Target, a GNAT acetyltransferase domain-containing protein from Pseudomonadota: MPDLHIVSMADAPRVAEAVAALLQELDPTGHRTATTLFPVVTETLSLQSVTGILATDEKGTAGLVMLNDCAAIYAGGRFGEITELWIRPDLRSQGLASRMLHKVREIGATRGWHRIEVGAPNRATWARTLAFYQREGFAEVGPRLRCLL

Starting nanobody, numbered sequentially along its chain: QVQLVESGGGPVEAGGSLRLSCAASGRTSSIYVMAWFRQAPGKEREFLSVLDLSDGTTSIADSVKGRFTMSRDPAKITVYLQMNGLKPEDTAVYYCAAVTYLRSYSSGLRRSEIDWGQGTQVTVSS

Modelled complex:
Amino acid sequence: MPDLHIVSMADAPRVAEAVAALLQELDPTGHRTATTLFPVVTETLSLQSVTGILATDEKGTAGLVMLNDCAAIYAGGRFGEITELWIRPDLRSQGLASRMLHKVREIGATRGWHRIEVGAPNRATWARTLAFYQREGFAEVGPRLRCLL
Amino acid sequence: QVQLVESGGGPVEAGGSLRLSCAASGRTSSIYVMAWFRQAPGKEREFLSVLDLSDGTTSIADSVKGRFTMSRDPAKITVYLQMNGLKPEDTAVYYCAAVTYLRSYSSGLRRSEIDWGQGTQVTVSS
């Protein structure tokens, strides 16, 4: 059973590897590696509003959840946002994502979050991930739009 | 800008040891992470270790755990990589890296940049 712990800066290489694996799955045409992500990982981990949870086992990194501590009037004040969720492929469908989401809920309860949000994945490619969130009580609230600066 | 100078590389027999050092100069007060990487011929650059300068904690890549150790000189921005039990597959160019930040005055946001040394060659003979 993988161990869960709160990410520290010393975990940056493991976080970079997990996020690189996730991004490759979400966009196979991208060429982001753990090395190219390393500076943005260390920058992001230095922010007080960011929390990470790593799952580790004897093979190394088993899973990652990254969170923002956010505030919005429409959300009733303080809330949490899941920005990355990744489970090592050999451990999928074995309850690890649910264990990690339980940890997120505990953090949210301690911090007074009114809700948790996550960006919905593309339906055609990540139906299992979407189904997982729906089973965990998440509901669609609208599309997400991006404008690059 | 930060400049990084690696030293301590060279030829070594299998089973031997080397100690690499990396001296940082320039705007060193903005460094918050230092790291060691290596790149073997024909392979991608690989993480070896990371040091959080705020509390001195380190971690070492699983592939070299038990053989390599990262440390620092507390009086200077100088980091070391102690390499023991060297194998021919450790042959690579070893790079020091420093992650620095600039604070945006108007937003308080940090931006991080990575600076690399030129690298030092380690060659392990069988």

All structures and binding changes here come from a model's predictions, and none is measured.

## Step 1: V50A/V99M

Problem: What happens with V50A in CDR2 and V99M in CDR3?

Solution: The nanobody is far less likely to bind, by the model, and the starting design remains the baseline. V50 rests against target A10, P13 and F38, and V99 also meets F38. The variant cannot be placed reliably. Alanine may leave a gap and methionine may crowd the site, but the two effects cannot be separated.

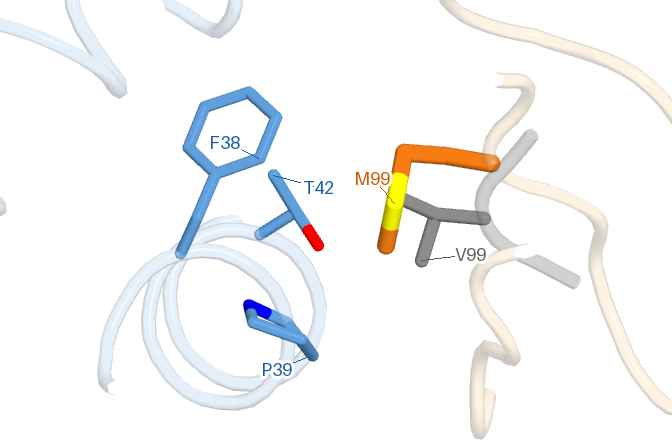
V99M near target F38, P39 and T42, with the old side chain gray, the new one orange and target residues blue. Here and below, any dashes link polar atoms that lie close in one sampled model; a bond that most other predictions lack is treated as absent in the text.

## Step 2: D52K/T58V

Problem: How does CDR2 take D52K/T58V?

Solution: The pair is predicted to be very harmful and is dropped. D52 lies against target M9, while T58 only grazes target A10. With no dependable structure for the variant, the longer, oppositely charged side chain at 52 is a suspect only because that position has the closer contact.

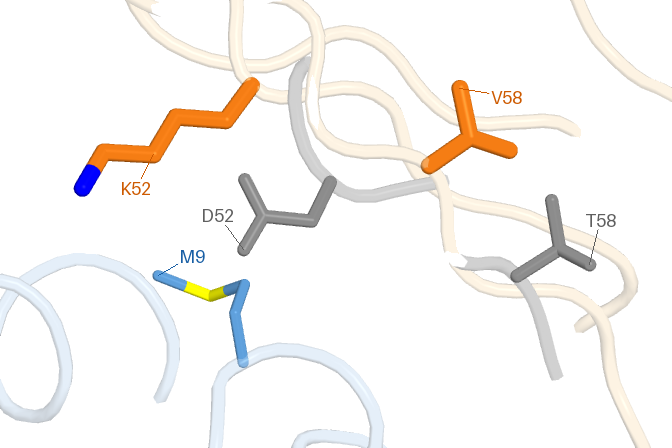
D52K/T58V, shown with target M9.

## Step 3: Y32F/V33L

Problem: In CDR1, Y32F removes a hydroxyl and V33L adds a carbon. What follows?

Solution: The variant scores above the baseline and replaces it. F32 keeps tyrosine's contacts with target M9 and T42 but gives up its hydrogen bonds to T42 and the E43 backbone. L33 holds M9 while losing F38 and T42. Elsewhere, binder V99 and S112 pick up target T42, and binder T57 reaches target A10. The tyrosine's bonds appear dispensable, perhaps because the interface resettles.

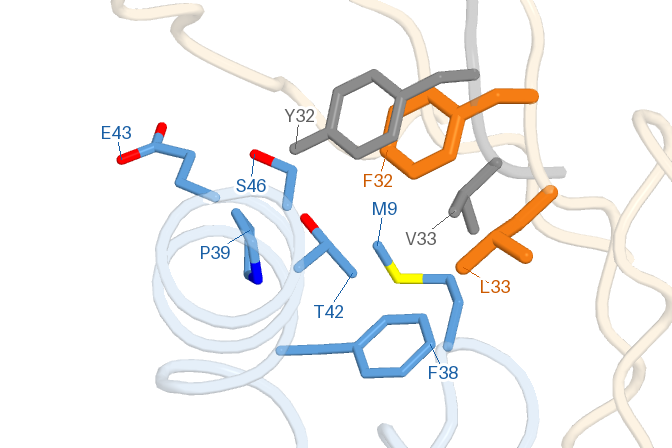
Y32F/V33L beside target M9, F38, T42 and E43.

## Step 4: F32R/T57E/T58I/S112V

Problem: What comes of changing all three CDRs with F32R/T57E/T58I/S112V?

Solution: The set is predicted to be helpful and becomes the baseline. R32 stays against target M9 but leaves T42, which binder L33 regains along with F38. E57 keeps target A10 and adds a hydrogen bond to S8, while I58 has no lasting contact. V112 trades serine's hydrogen bonds to target T42 and the P39 backbone for packing against P39 and E43, and keeps its backbone bond to E43. Valine plausibly suits the nonpolar proline ring, though no single mutation can take the credit.

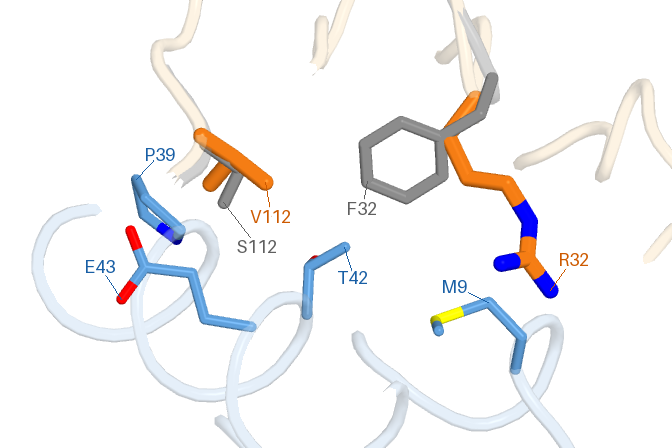
S112V and F32R with target M9, P39, T42 and E43.

## Step 5: V50T/Y101F

Problem: V50T adds a hydroxyl to CDR2 and Y101F takes one from CDR3. Does the exchange pay?

Solution: Binding is less likely, by the model, so the baseline stands. T50 keeps target P13 but swaps packing against A10 for a hydrogen bond to its backbone. F101 settles against target S46, which tyrosine only brushed. New hydrogen bonds reach target R14, while binder L33 loses target T42 and binder R111 loses target E43. A polar group may fit poorly in the greasy surroundings of position 50.

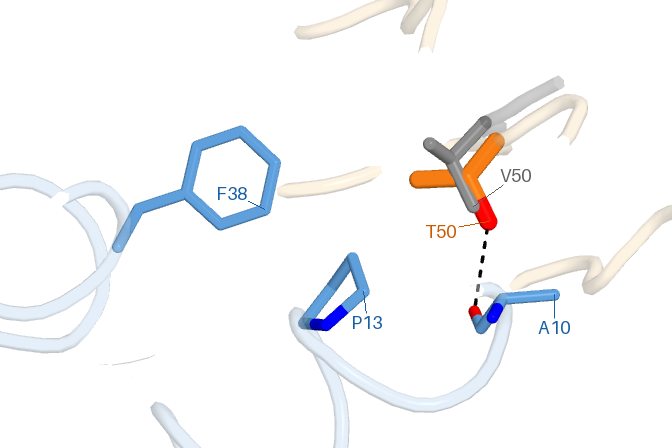
V50T among target A10, P13 and F38.

## Step 6: V99P/G108V

Problem: How does CDR3 respond to V99P/G108V?

Solution: The result scores below the baseline and is set aside. P99 touches target F38 and T42 just as valine does, and V108 loses glycine's faint contact with target L47. Binder R45, L109 and R111 lose their holds on target T35, L47 and E43, respectively. Adding proline and removing glycine both restrict the backbone, so an altered loop shape is a plausible cause.

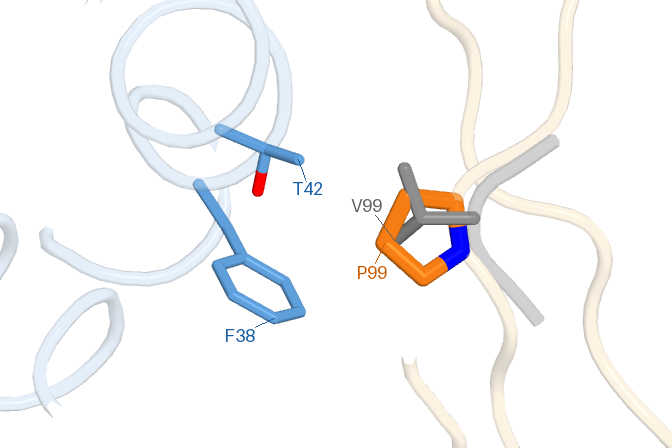
V99P next to target F38 and T42.

## Step 7: R32F/I114W

Problem: What do aromatic rings in CDR1 and CDR3 do in R32F/I114W?

Solution: The model rates binding far less likely, and neither mutation is kept. F32 meets target M9 as arginine does. W114 keeps isoleucine's contacts with target F38 and P39 and adds packing and a hydrogen bond at T42. However, binder L33 loses F38 and T42, and binder R45 loses its bond to target T35. Since F32 belongs to an earlier baseline, the bulky tryptophan is the likelier cause, perhaps by displacing its neighbors.

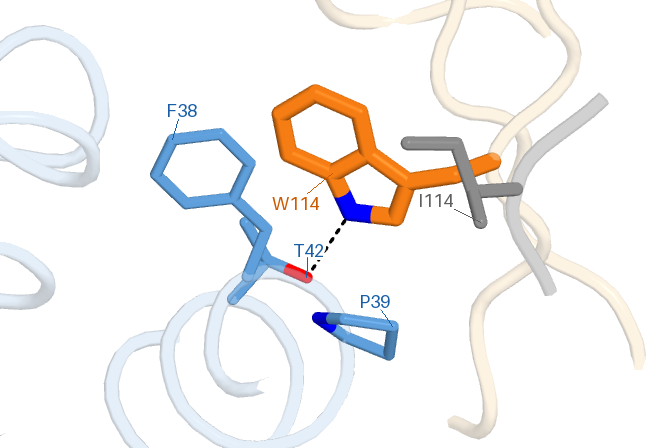
I114W alongside target F38, P39 and T42.

## Step 8: L33V/E57L/G108N/V112S

Problem: What is the effect of L33V/E57L/G108N/V112S, which restores the starting residues at 33 and 112?

Solution: It falls far below the baseline and is discarded. The model finds no trustworthy binding arrangement. Leucine at 57 cannot make glutamate's hydrogen bond to target S8, and serine at 112 offers less nonpolar surface to target P39. Either could matter, as could the changes at 33 and 108.

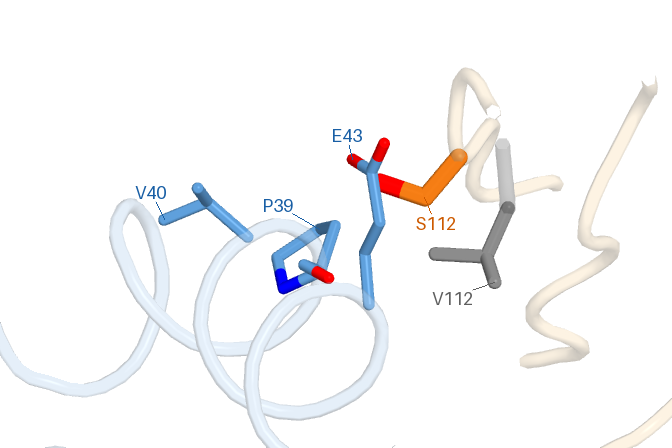
V112S near target P39, V40 and E43.

## Step 9: S54K/D55S

Problem: S54K/D55S makes CDR2 more positive. Does that matter?

Solution: The model predicts it to be helpful, giving a new baseline. Neither position touches the target steadily, before or after. Elsewhere, binder R45 loses its bond to target T35 and binder L109 leaves target L47. The contacts do not explain the gain, which might reflect charge or loop shape.

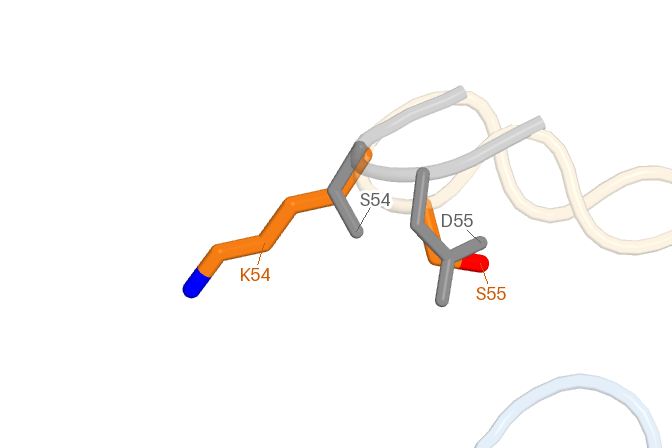
S54K/D55S, with no target residue close enough to draw.

## Step 10: L33V/Y101L

Problem: How do smaller side chains in CDR1 and CDR3 fare in L33V/Y101L?

Solution: This variant is more likely to bind, by the model, and is carried forward. V33 covers target M9, F38 and T42 just as leucine does. L101 lies against target E43, whereas tyrosine only skimmed S46. Binder R32 gains target T42 and binder V99 gains target P39, although V112 loses its backbone bond to target E43 and I114 leaves target F38. Smaller side chains may let the loops sit more snugly. The result also suggests that L33V is not the main fault in step 8.

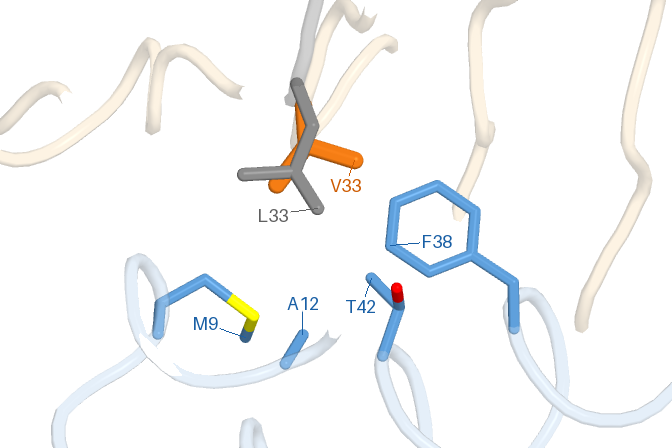
L33V beside target M9, F38 and T42.

## Step 11: R32Y/Y105I

Problem: What happens when R32Y/Y105I returns tyrosine to CDR1 and removes one from CDR3?

Solution: The pair scores far below the baseline, which stays. Y32 keeps the contacts with target M9 and T42 and recovers its hydrogen bonds to T42 and the E43 backbone. Meanwhile, binder V99 loses target P39 and T42, and binder L101 loses target E43. Tyrosine may push CDR3 aside. Position 105 has no steady target contact in either form, but could affect the loop's fold.

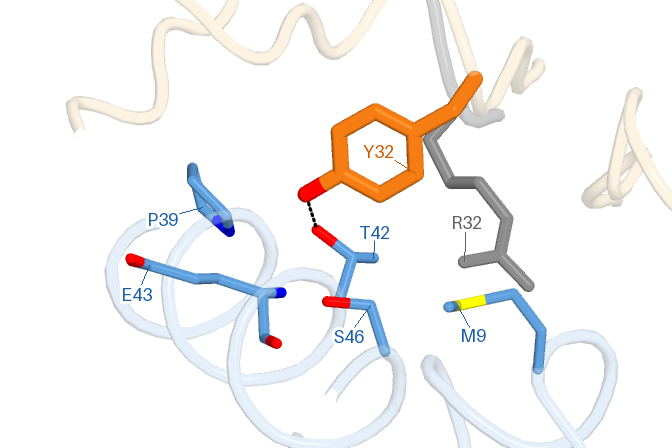
R32Y with target M9, T42 and E43.

## Step 12: D52S/I58R/V112A/I114Y

Problem: Where does D52S/I58R/V112A/I114Y, spanning CDR2 and CDR3, leave the design?

Solution: Binding becomes far less likely, by the model, and the set is rejected. In the baseline, D52 meets target M9, I58 grazes A10, and V112 and I114 share P39. The variant's position is too uncertain to read contacts from. Shrinking 112 while enlarging 114 may spoil the fit around target P39, though the CDR2 mutations could also contribute.

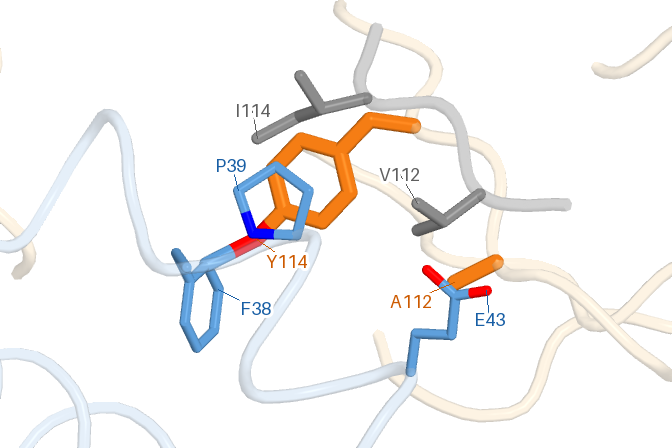
V112A/I114Y near target F38, P39 and E43.

## Step 13: R32P/I58V/V99I/L101P

Problem: R32P/I58V/V99I/L101P puts prolines into CDR1 and CDR3. What is the result?

Solution: The combination is predicted to be very harmful, leaving the baseline unchanged. It alters R32 at target M9 and T42, V99 at F38, P39 and T42, and L101 at E43, as well as the peripheral I58. No credible complex emerges. The prolines may distort both loops, so little can be concluded about the milder mutations.

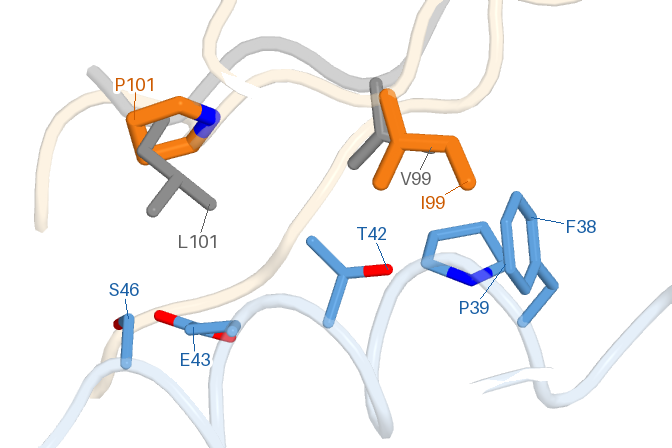
V99I/L101P near target F38, P39, T42 and E43, with the variant laid onto the earlier design's pose.

## Step 14: R32S/S59P/V99L/I114V

Problem: How does R32S/S59P/V99L/I114V, touching every CDR, compare?

Solution: It lands far below the baseline and is not adopted. The model cannot dock it with confidence. Serine at 32 and valine at 114 offer less surface to target M9 and P39, respectively. Proline may strain CDR2 where S59 meets target A10, and leucine changes the shape facing target F38. Any of these could be responsible.

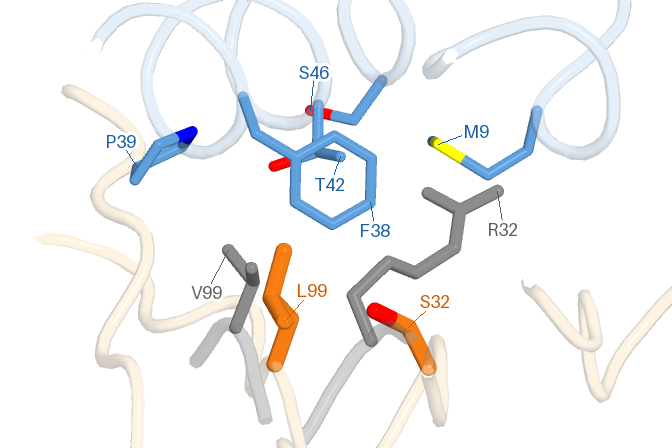
V99L and R32S with target M9, F38, P39 and T42.

## Step 15: E57Y/I114Y

Problem: What do tyrosines in CDR2 and CDR3 bring in E57Y/I114Y?

Solution: They are predicted to be very harmful together, and the baseline holds. Y57 loses the hydrogen bond to target S8 and only brushes A10. Y114 keeps target P39 and adds F38 and a hydrogen bond to the T35 backbone, but binder R111 loses its salt bridge with target E43. As in step 7, a large ring at 114 gains contacts while others disappear, suggesting crowding, though the loss at 57 may matter as much.

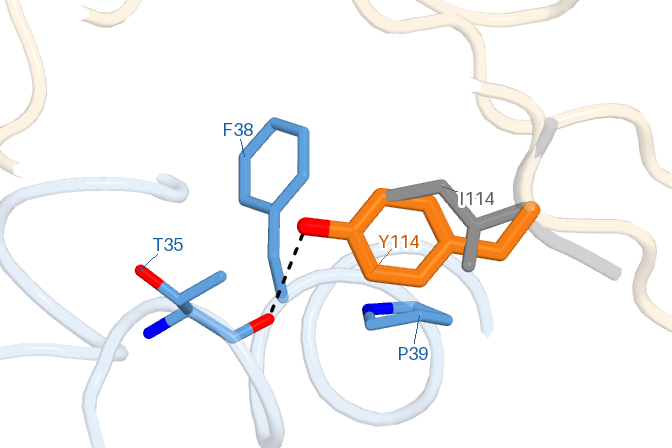
I114Y beside target T35, F38 and P39.

## What the predictions favor

The best design comes from step 10. It carries Y32R/S54K/D55S/T57E/T58I/Y101L/S112V, scores far above the start and has a confidently predicted interface.

Final sequence: QVQLVESGGGPVEAGGSLRLSCAASGRTSSIRVMAWFRQAPGKEREFLSVLDLKSGEISIADSVKGRFTMSRDPAKITVYLQMNGLKPEDTAVYYCAAVTLLRSYSSGLRRVEIDWGQGTQVTVSS

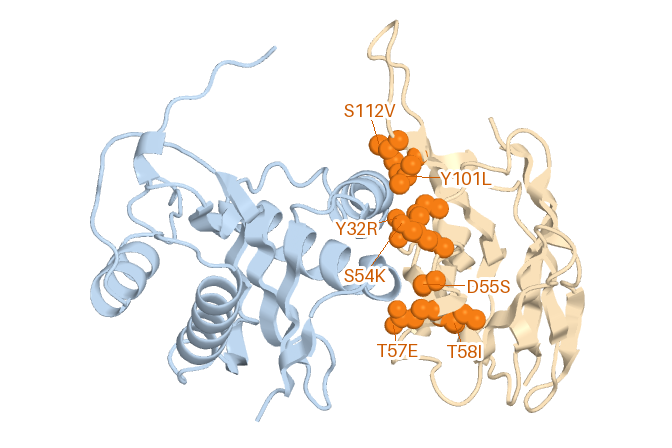
The final complex, with the target pale blue, the binder pale orange and side chains that differ from the start as orange spheres.

The predictions favor compact nonpolar side chains over the target's helical patch of M9, A10, P13, F38, P39 and T42. Binder V33, V50 and V99 cover its center, V112 and I114 flank target P39, and L101 meets target E43. Binder R32 and D52 lie against target M9, while framework F37, F47 and W116 rest on target F38, P13 and T35, respectively.

Polar partners suit the edges. Binder E57 hydrogen-bonds to target S8, the R45 backbone bonds to target T35, and binder D62 and R111 form salt bridges with target R14 and E43, respectively.

The predictions disfavor large rings at binder position 114, new prolines in the CDRs, and replacing V50, D52, E57, V99 or G108, although each was tested only alongside other mutations. By the model, an extra hydrogen bond seems a poor trade when it disturbs the surrounding packing.